The target was the FAS1 domain of transforming growth factor-beta-induced protein ig-h3 from Bos taurus.

Target sequence: TNNIQQIIEIEDTFETLRAAVAASGLNTLLEGDGQYTLLAPTNEAFEKIPAETLNRILGDPEALRDLLNNHILKSAMCAEAIVAGLSLETLEGTTLEVGCSGDMLTINGKPIISNKDVLATNGVIHFIDELL

Starting nanobody (VHH), numbered sequentially along the chain like the target: QWQLVESGGGLVQAGGSLRLSCTASGFTFIDHNLGWYRQTAGNEREWVAFIYSDGNTNYADSVEGRFTISRDNAKNTVYLQMNSLKPEDTAVYYCAAVGRLPESRKYDFYWGQGTPVTVSS

Predicted complex (target, then binder):
């Protein structure tokens, strides 16, 4: 019964993500009436970025919004709809290439780590451990 | 346990000036970047200015040249000097802090409660 914003606010692994969403102003999109897919970076994903680089980005909300829009798809896509060979367009306007590595689906060569489709009233959340 | 408390808001005529203050407690102030955001009713919160822990600053295009952000680490306080105010600057202004504690691998982000600013024509 929760929207995407509410889910990232209560999920422990999204502490950095909710700070980034708040700083960029994207919280209003993620609590809105649309239908989206959020490829949600975990705390581990953000830890792979040099701390100085992340700190600078968190003080630049326009750059942060561009980064986060690269993780949002314009439609709700459950895992069954995401198949190798697809090209997915983000809100930033970039193209994400779906592939595979062994049994795992990848986005731009980076594995999706999904506990399962996390359903929201306004879309679907998939966990990832690397920023796109 | 942490707290950010804004002050200095109020009513001012267009062309005037206000200085906002935000005092922090409950976290290590010098390790955090500080910022100011603003929000009008029914709209998303808008970034205004940001000051890094090293003192470098960044401003939104709409306020650059008119607003100055500064910090006083000895007083755990961040300021926003707002000059040449316009009616479109009318909003609730929020203080924010974002940073990473030395012993933590996680970033935290804190909001204040806001201080209203009204700019009349």
């Amino acid at each position: 019964t929760n929207n995407i914003q509410q889910i990232i606010e209560i999920e422990d692994t999204f502490e950095t993500l909710r700070a980034a969403v708040a700083a960029s102003g994207l919280n209003t999109l993620l609590e809105g009436d649309g239908q989206y897919t959020l490829l949600a970076p975990t705390n581990e994903a953000f830890e792979k970025i040099p701390a100085e680089t992340l700190n600078r980005i968190l003080g630049d909300p326009e750059a942060l919004r561009d980064l986060l829009n690269n993780h949002i798809l314009k439609s709700a896509m459950c895992a069954e709809a995401i198949v190798a060979g697809l090209s997915l367009e983000t809100l930033e306007g970039t193209t994400l290439e779906v592939g595979c590595s062994g049994d795992m689906l990848t986005i731009n060569g980076k594995p999706i780590i999904s506990n399962k489709d996390v359903l929201a009233t306004n879309g679907v959340i998939h966990f990832i451990d690397e920023l796109l | 346990q942490w707290q950010l408390v804004e002050s200095g808001g109020g009513l001012v005529q267009a062309g005037g000036s206000l200085r906002l203050s935000c005092t922090a407690s409950g976290f290590t102030f010098i390790d955090h970047n500080l910022g100011w955001y603003r929000q009008t009713a029914g709209n998303e919160r808008e970034w205004v200015a940001f000051i890094y822990s090293d003192g470098n600053t960044n401003y939104a295009d709409s306020v650059e040249g008119r607003f100055t952000i500064s910090r006083d680490n000895a007083k755990n306080t961040v300021y926003l000097q707002m000059n040449s105010l316009k009616p479109e600057d009318t909003a609730v202004y929020y203080c924010a802090a974002v940073g990473r504690l030395p012993e933590s691998r996680k970033y935290d982000f804190y909001w204040g409660q806001g201080t209203p600013v009204t700019v009349s024509s």

All structures and binding effects described here were predicted by a model, and none was measured experimentally.

## Step 1: Asn33Glu

Asn33Glu, in CDR1 of the nanobody, was predicted to impair binding relative to the starting design. Asn33 had formed a hydrogen bond with target Asn55, whereas the glutamate variant could not be placed reliably on the target. A longer, charged side chain with no hydrogen-bond donor was probably a poor substitute for the amide. The starting design remained the current lead.

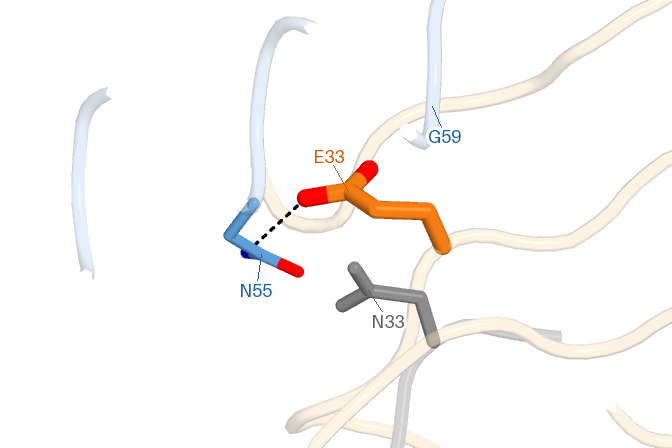
Asn33Glu beside target Asn55 and Gly59, with the old side chain in gray, the new one in orange and target residues in blue. Only one of the repeated predictions is pictured each time, with dashes for its possible hydrogen bonds; the discussion ignores those that don't recur across predictions.

## Step 2: Phe109Gln

Computed binding went down with Phe109Gln in CDR3. The phenyl ring had rested on Ala19, Ala22 and Ala23 of a target helix, and no dependable binding mode emerged with glutamine. These small alanines offer a nonpolar surface that plausibly suits an aromatic ring better than a polar amide. The mutation was dropped.

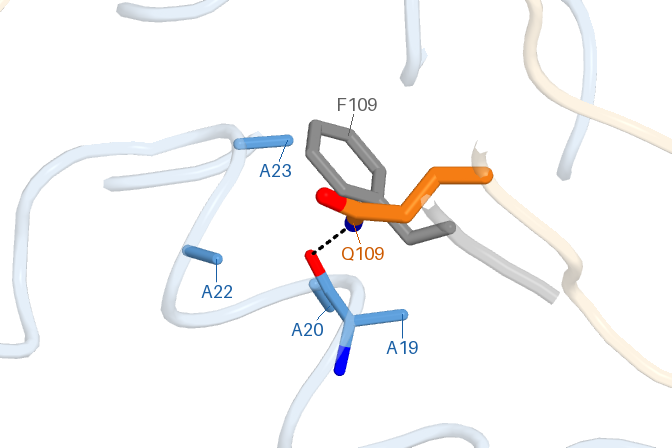
Phe109Gln with target Ala19, Ala20, Ala22 and Ala23.

## Step 3: Lys106Arg

Lys106Arg, in CDR3, was predicted to improve binding, and the variant became the current lead. Arginine preserved the packing and salt bridge that lysine had made with target Glu15 and also reached target Asn43. Its broad guanidinium group may have covered more surface while supplying the same charge. Elsewhere, binder Phe50 gained contact with target Pro61, and binder Glu44 lost its hydrogen bond to target Thr28.

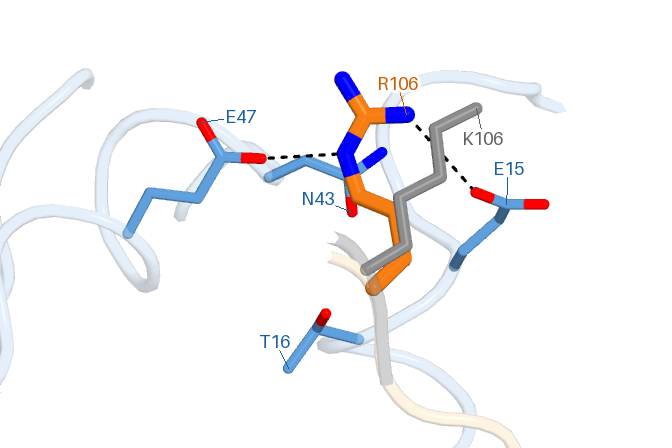
Lys106Arg with target Glu15, Thr16, Asn43 and Glu47.

## Step 4: Asn56Ile

Asn56Ile, in CDR2, left computed binding essentially unchanged from the current lead. Both side chains only grazed target Arg56, which may explain why exchanging a polar group for a hydrophobic one mattered so little. A salt bridge between binder Glu44 and target Arg65 was also lost. Asn56 was retained.

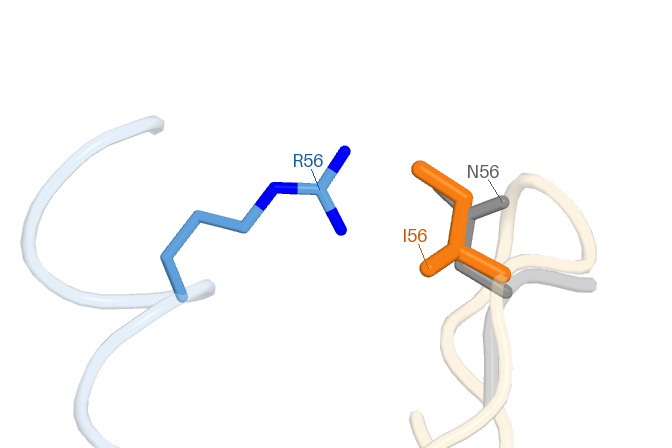
Asn56Ile beside target Arg56.

## Step 5: Phe109Gln

Phe109Gln, now made alongside Arg106, was predicted to destabilize the complex severely and was not kept. The ring had again covered target Ala19, Ala22 and Ala23, and the variant again lacked a well-defined position on the target. The added contacts in the current lead apparently could not compensate for removing this hydrophobic group.

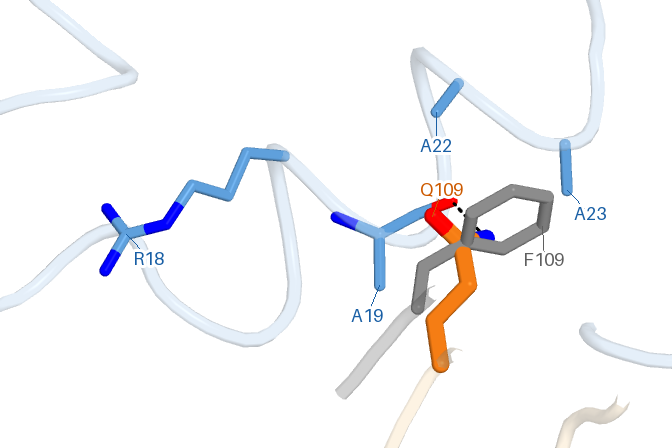
Phe109Gln with target Arg18, Ala19, Ala22 and Ala23.

## Step 6: Arg105Lys

Arg105Lys, in CDR3, was expected neither to help nor to hurt. Arginine had lain against target Glu47 and formed a salt bridge with it, while lysine kept only the packing. This suggested that the bridge added little, as is common for ion pairs exposed to water. The current lead kept Arg105.

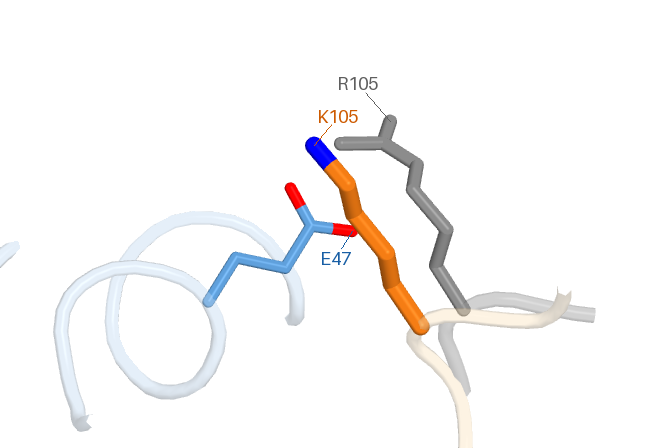
Arg105Lys beside target Glu47.

## Step 7: Asn58Val

The CDR2 variant Asn58Val was expected to be a much weaker binder and was set aside. Binder Asn58 had made only glancing contact with target Gly59 and Asp60, yet with valine the bound arrangement became uncertain. Such light contacts did not explain the size of the effect, although a branched, nonpolar group might fit poorly near the target's backbone and carboxylate.

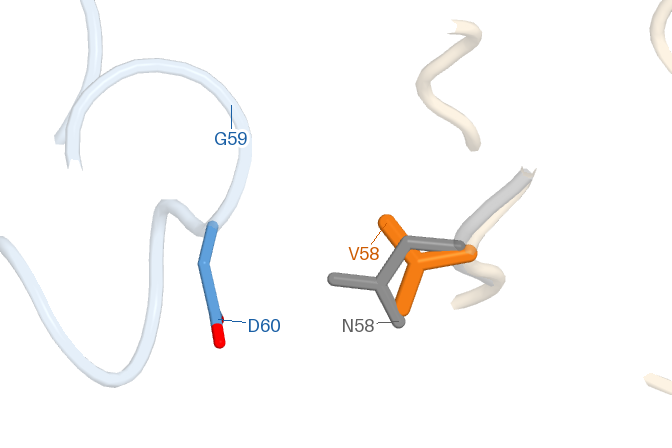
Asn58Val with target Gly59 and Asp60, the variant superimposed on the pose of the earlier design.

## Step 8: Asn33Thr

Computed binding went down sharply with Asn33Thr. In the current lead, binder Asn33 formed hydrogen bonds to both the backbone and the side chain of target Asn55, and the threonine variant yielded no trustworthy complex. Threonine is polar, but its short, branched side chain probably could not reproduce the geometry of the amide. Asn33 stayed.

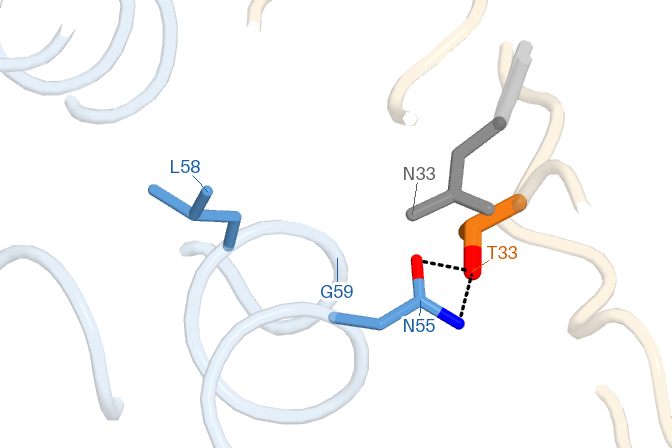
Asn33Thr with target Asn55, Leu58 and Gly59.

## Step 9: Asn58Arg

Asn58Arg was predicted to impair binding greatly and was discarded. Asparagine had only brushed target Gly59 and Asp60. Arginine could in principle pair with that aspartate, but the variant had no reliable bound orientation. Taken with the valine result, this pointed to a need for a particular size and shape that positive charge could not meet.

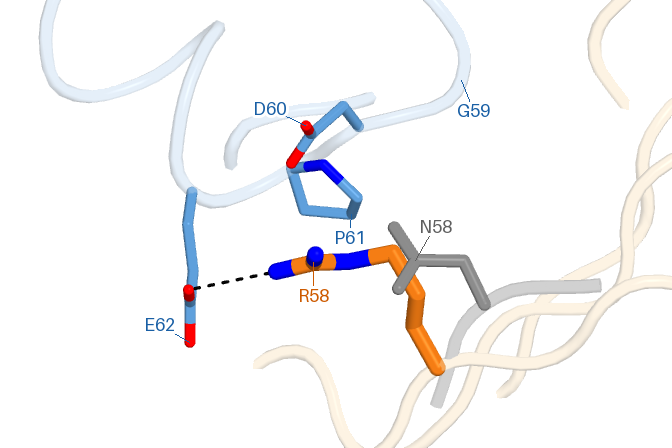
Asn58Arg with target Gly59, Asp60, Pro61 and Glu62.

## Step 10: Val98Ile

Val98Ile, in CDR3, was predicted to stabilize the complex and joined Lys106Arg in the current lead. Valine had touched target Leu58, whereas isoleucine contacted both Leu58 and Ala19 of the target. The extra carbon probably filled a small hydrophobic gap while preserving the beta-branched shape. Binder Arg105 also gained a hydrogen bond to the backbone of target Glu47.

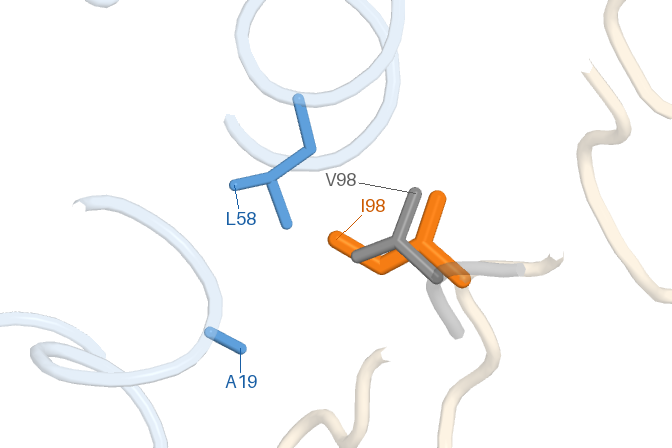
Val98Ile with target Ala19 and Leu58.

## Step 11: Asn58Ser

Asn58Ser was expected to hurt binding badly. In the updated lead, binder Asn58 formed a hydrogen bond with target Asp60, while the serine variant could not be positioned with confidence. Since nonpolar, long cationic and small polar replacements had all fared poorly, the reach and hydrogen-bonding pattern of asparagine seemed to matter. The current lead was unchanged.

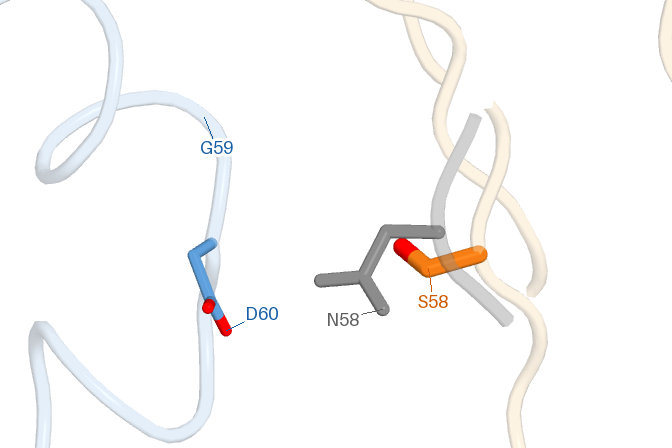
Asn58Ser with target Gly59 and Asp60.

## Step 12: Tyr107Glu

Tyr107Glu, in CDR3, was predicted to destabilize the complex and was not carried forward. Tyrosine had packed against target Thr16, Leu54 and Leu58, with its backbone hydrogen-bonded to Thr16. Glutamate made no persistent contact, probably because a carboxylate is costly to bury against leucines. Binder Asn58 also lost its hydrogen bond to target Asp60, and binder Arg105 lost its packing and hydrogen bond with target Glu47.

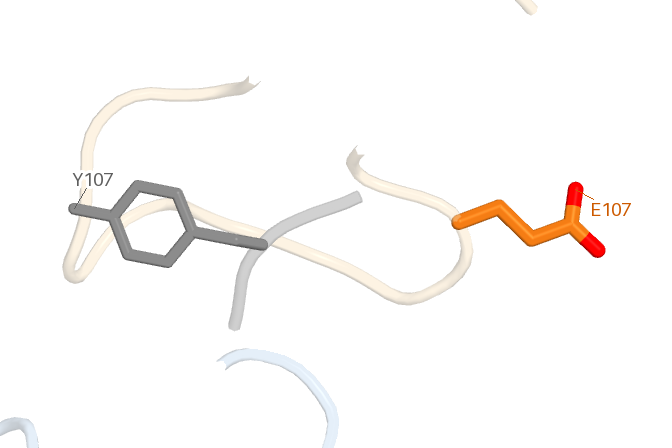
Tyr107Glu, with the earlier binder superimposed on the new pose and no target residue near enough to be drawn.

## Step 13: Asn33Tyr

The Asn33Tyr variant was expected to be a far weaker binder. It removed the amide that bonded to the backbone and side chain of target Asn55, and no convincing complex was obtained. The ring may have been too bulky, but the glutamate and threonine results suggested that losing the amide was the shared problem. Asn33 was again retained.

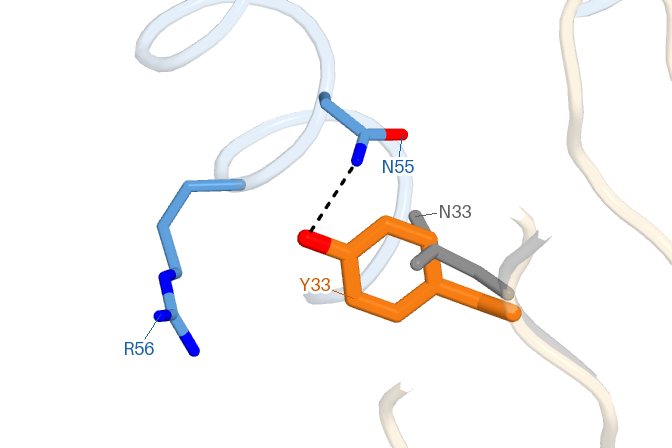
Asn33Tyr with target Asn55 and Arg56.

## Step 14: Tyr107Thr

Computed binding stayed about level with Tyr107Thr, and the current lead kept tyrosine. Threonine still packed against target Thr16 and Leu58, but lacked the contact with target Leu54 and the backbone hydrogen bond to Thr16. Binder Asn58 gained a hydrogen bond to the backbone of target Gly59, while binder Arg106 lost a salt bridge with target Glu47. The ring therefore seemed dispensable when a neutral side chain preserved part of the packing.

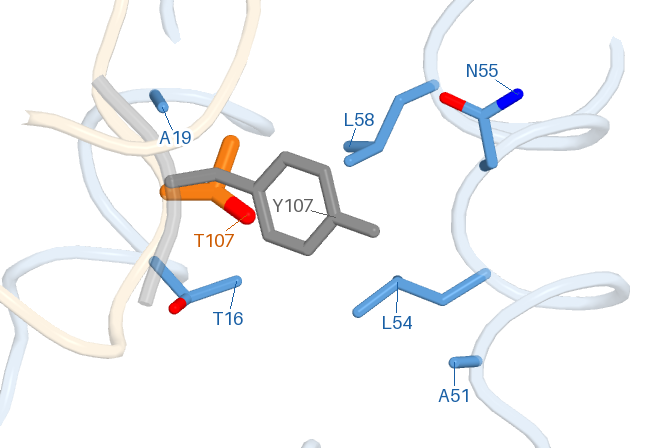
Tyr107Thr with target Thr16, Ala19, Ala51, Leu54, Asn55 and Leu58.

## Step 15: Asp54Gly

Asp54Gly, in CDR2, was predicted to impair binding severely and was rejected. The aspartate had formed a salt bridge with target Arg56, and the placement of the glycine variant was uncertain. Losing the charge pair was a likely cause, though glycine could also have loosened the loop.

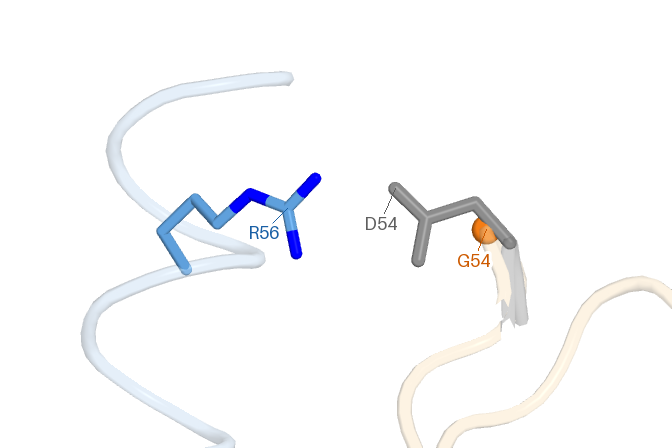
Asp54Gly beside target Arg56, the variant superimposed on the pose of the earlier design.

## Step 16: Asp108Ala

Computed binding went up greatly with Asp108Ala in CDR3, and the mutation was added to the current lead. Aspartate and alanine each made only marginal contact with target Ala19, so direct contacts did not account for the gain. Binder Leu101, however, newly packed against target Glu15. Removing the carboxylate may have let the loop settle differently or eased repulsion from that glutamate.

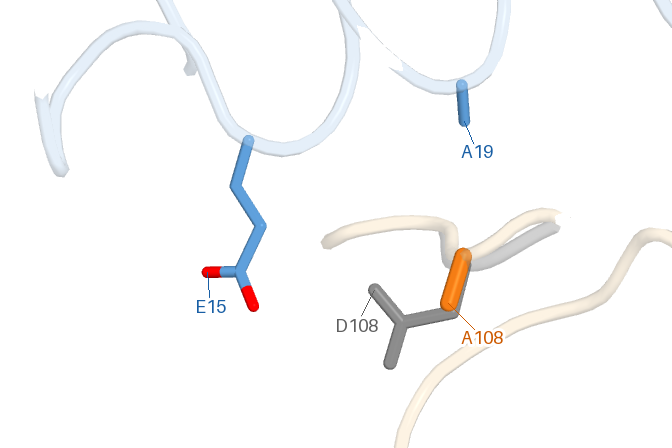
Asp108Ala with target Glu15 and Ala19.

## Step 17: Ile98Leu

Ile98Leu was expected to hurt binding, so Ile98 was kept. Leucine maintained the contact with target Leu58 but lost the one with target Ala19. Because the two side chains are isomers, the position of the branch probably determined whether both target residues could be reached.

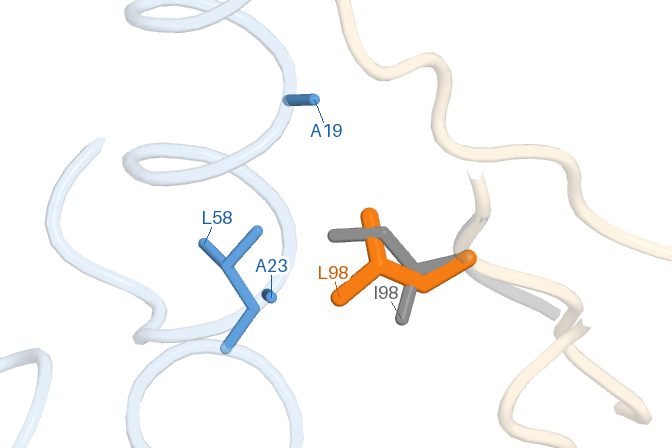
Ile98Leu with target Ala19, Ala23 and Leu58.

## Final design and target preferences

The highest-ranked design carried Val98Ile, Lys106Arg and Asp108Ala. It was expected to be a much stronger binder than the starting nanobody, and its interface was modelled with confidence.

Final sequence: QWQLVESGGGLVQAGGSLRLSCTASGFTFIDHNLGWYRQTAGNEREWVAFIYSDGNTNYADSVEGRFTISRDNAKNTVYLQMNSLKPEDTAVYYCAAIGRLPESRRYAFYWGQGTPVTVSS

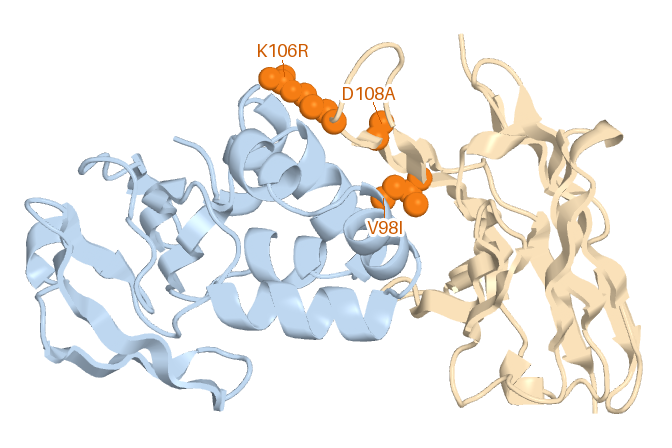
The whole final complex, with the target in pale blue, the binder in pale orange and the side chains that differ from the start as orange spheres.

The predictions favored well-fitted hydrophobic groups from CDR3 over the target's helical alanines and leucines. These were an aromatic ring at binder position 109, against target Ala19, Ala22 and Ala23, and isoleucine at 98, spanning target Ala19 and Leu58. Binder position 107 accepted either tyrosine or threonine. Beside the target's acidic Glu15 and Glu47, arginine was preferred to lysine at binder position 106, either served at 105, and alanine was strongly preferred to aspartate at 108.

In CDR1 and CDR2, the predictions favored short, precisely matched polar side chains: binder Asn33 for target Asn55, binder Asp54 for target Arg56, and binder Asn58 for target Asp60. Binder position 56 tolerated isoleucine without benefit. Binder Tyr37, Glu44, Trp47, Phe50, Tyr52 and Leu101 also contacted the target, but their preferences were not tested.

The changes to avoid, according to the predictions, were a polar amide at binder position 109, negative charge at 107 or 108, leucine at 98, and every replacement tried for Asn33, Asp54 or Asn58.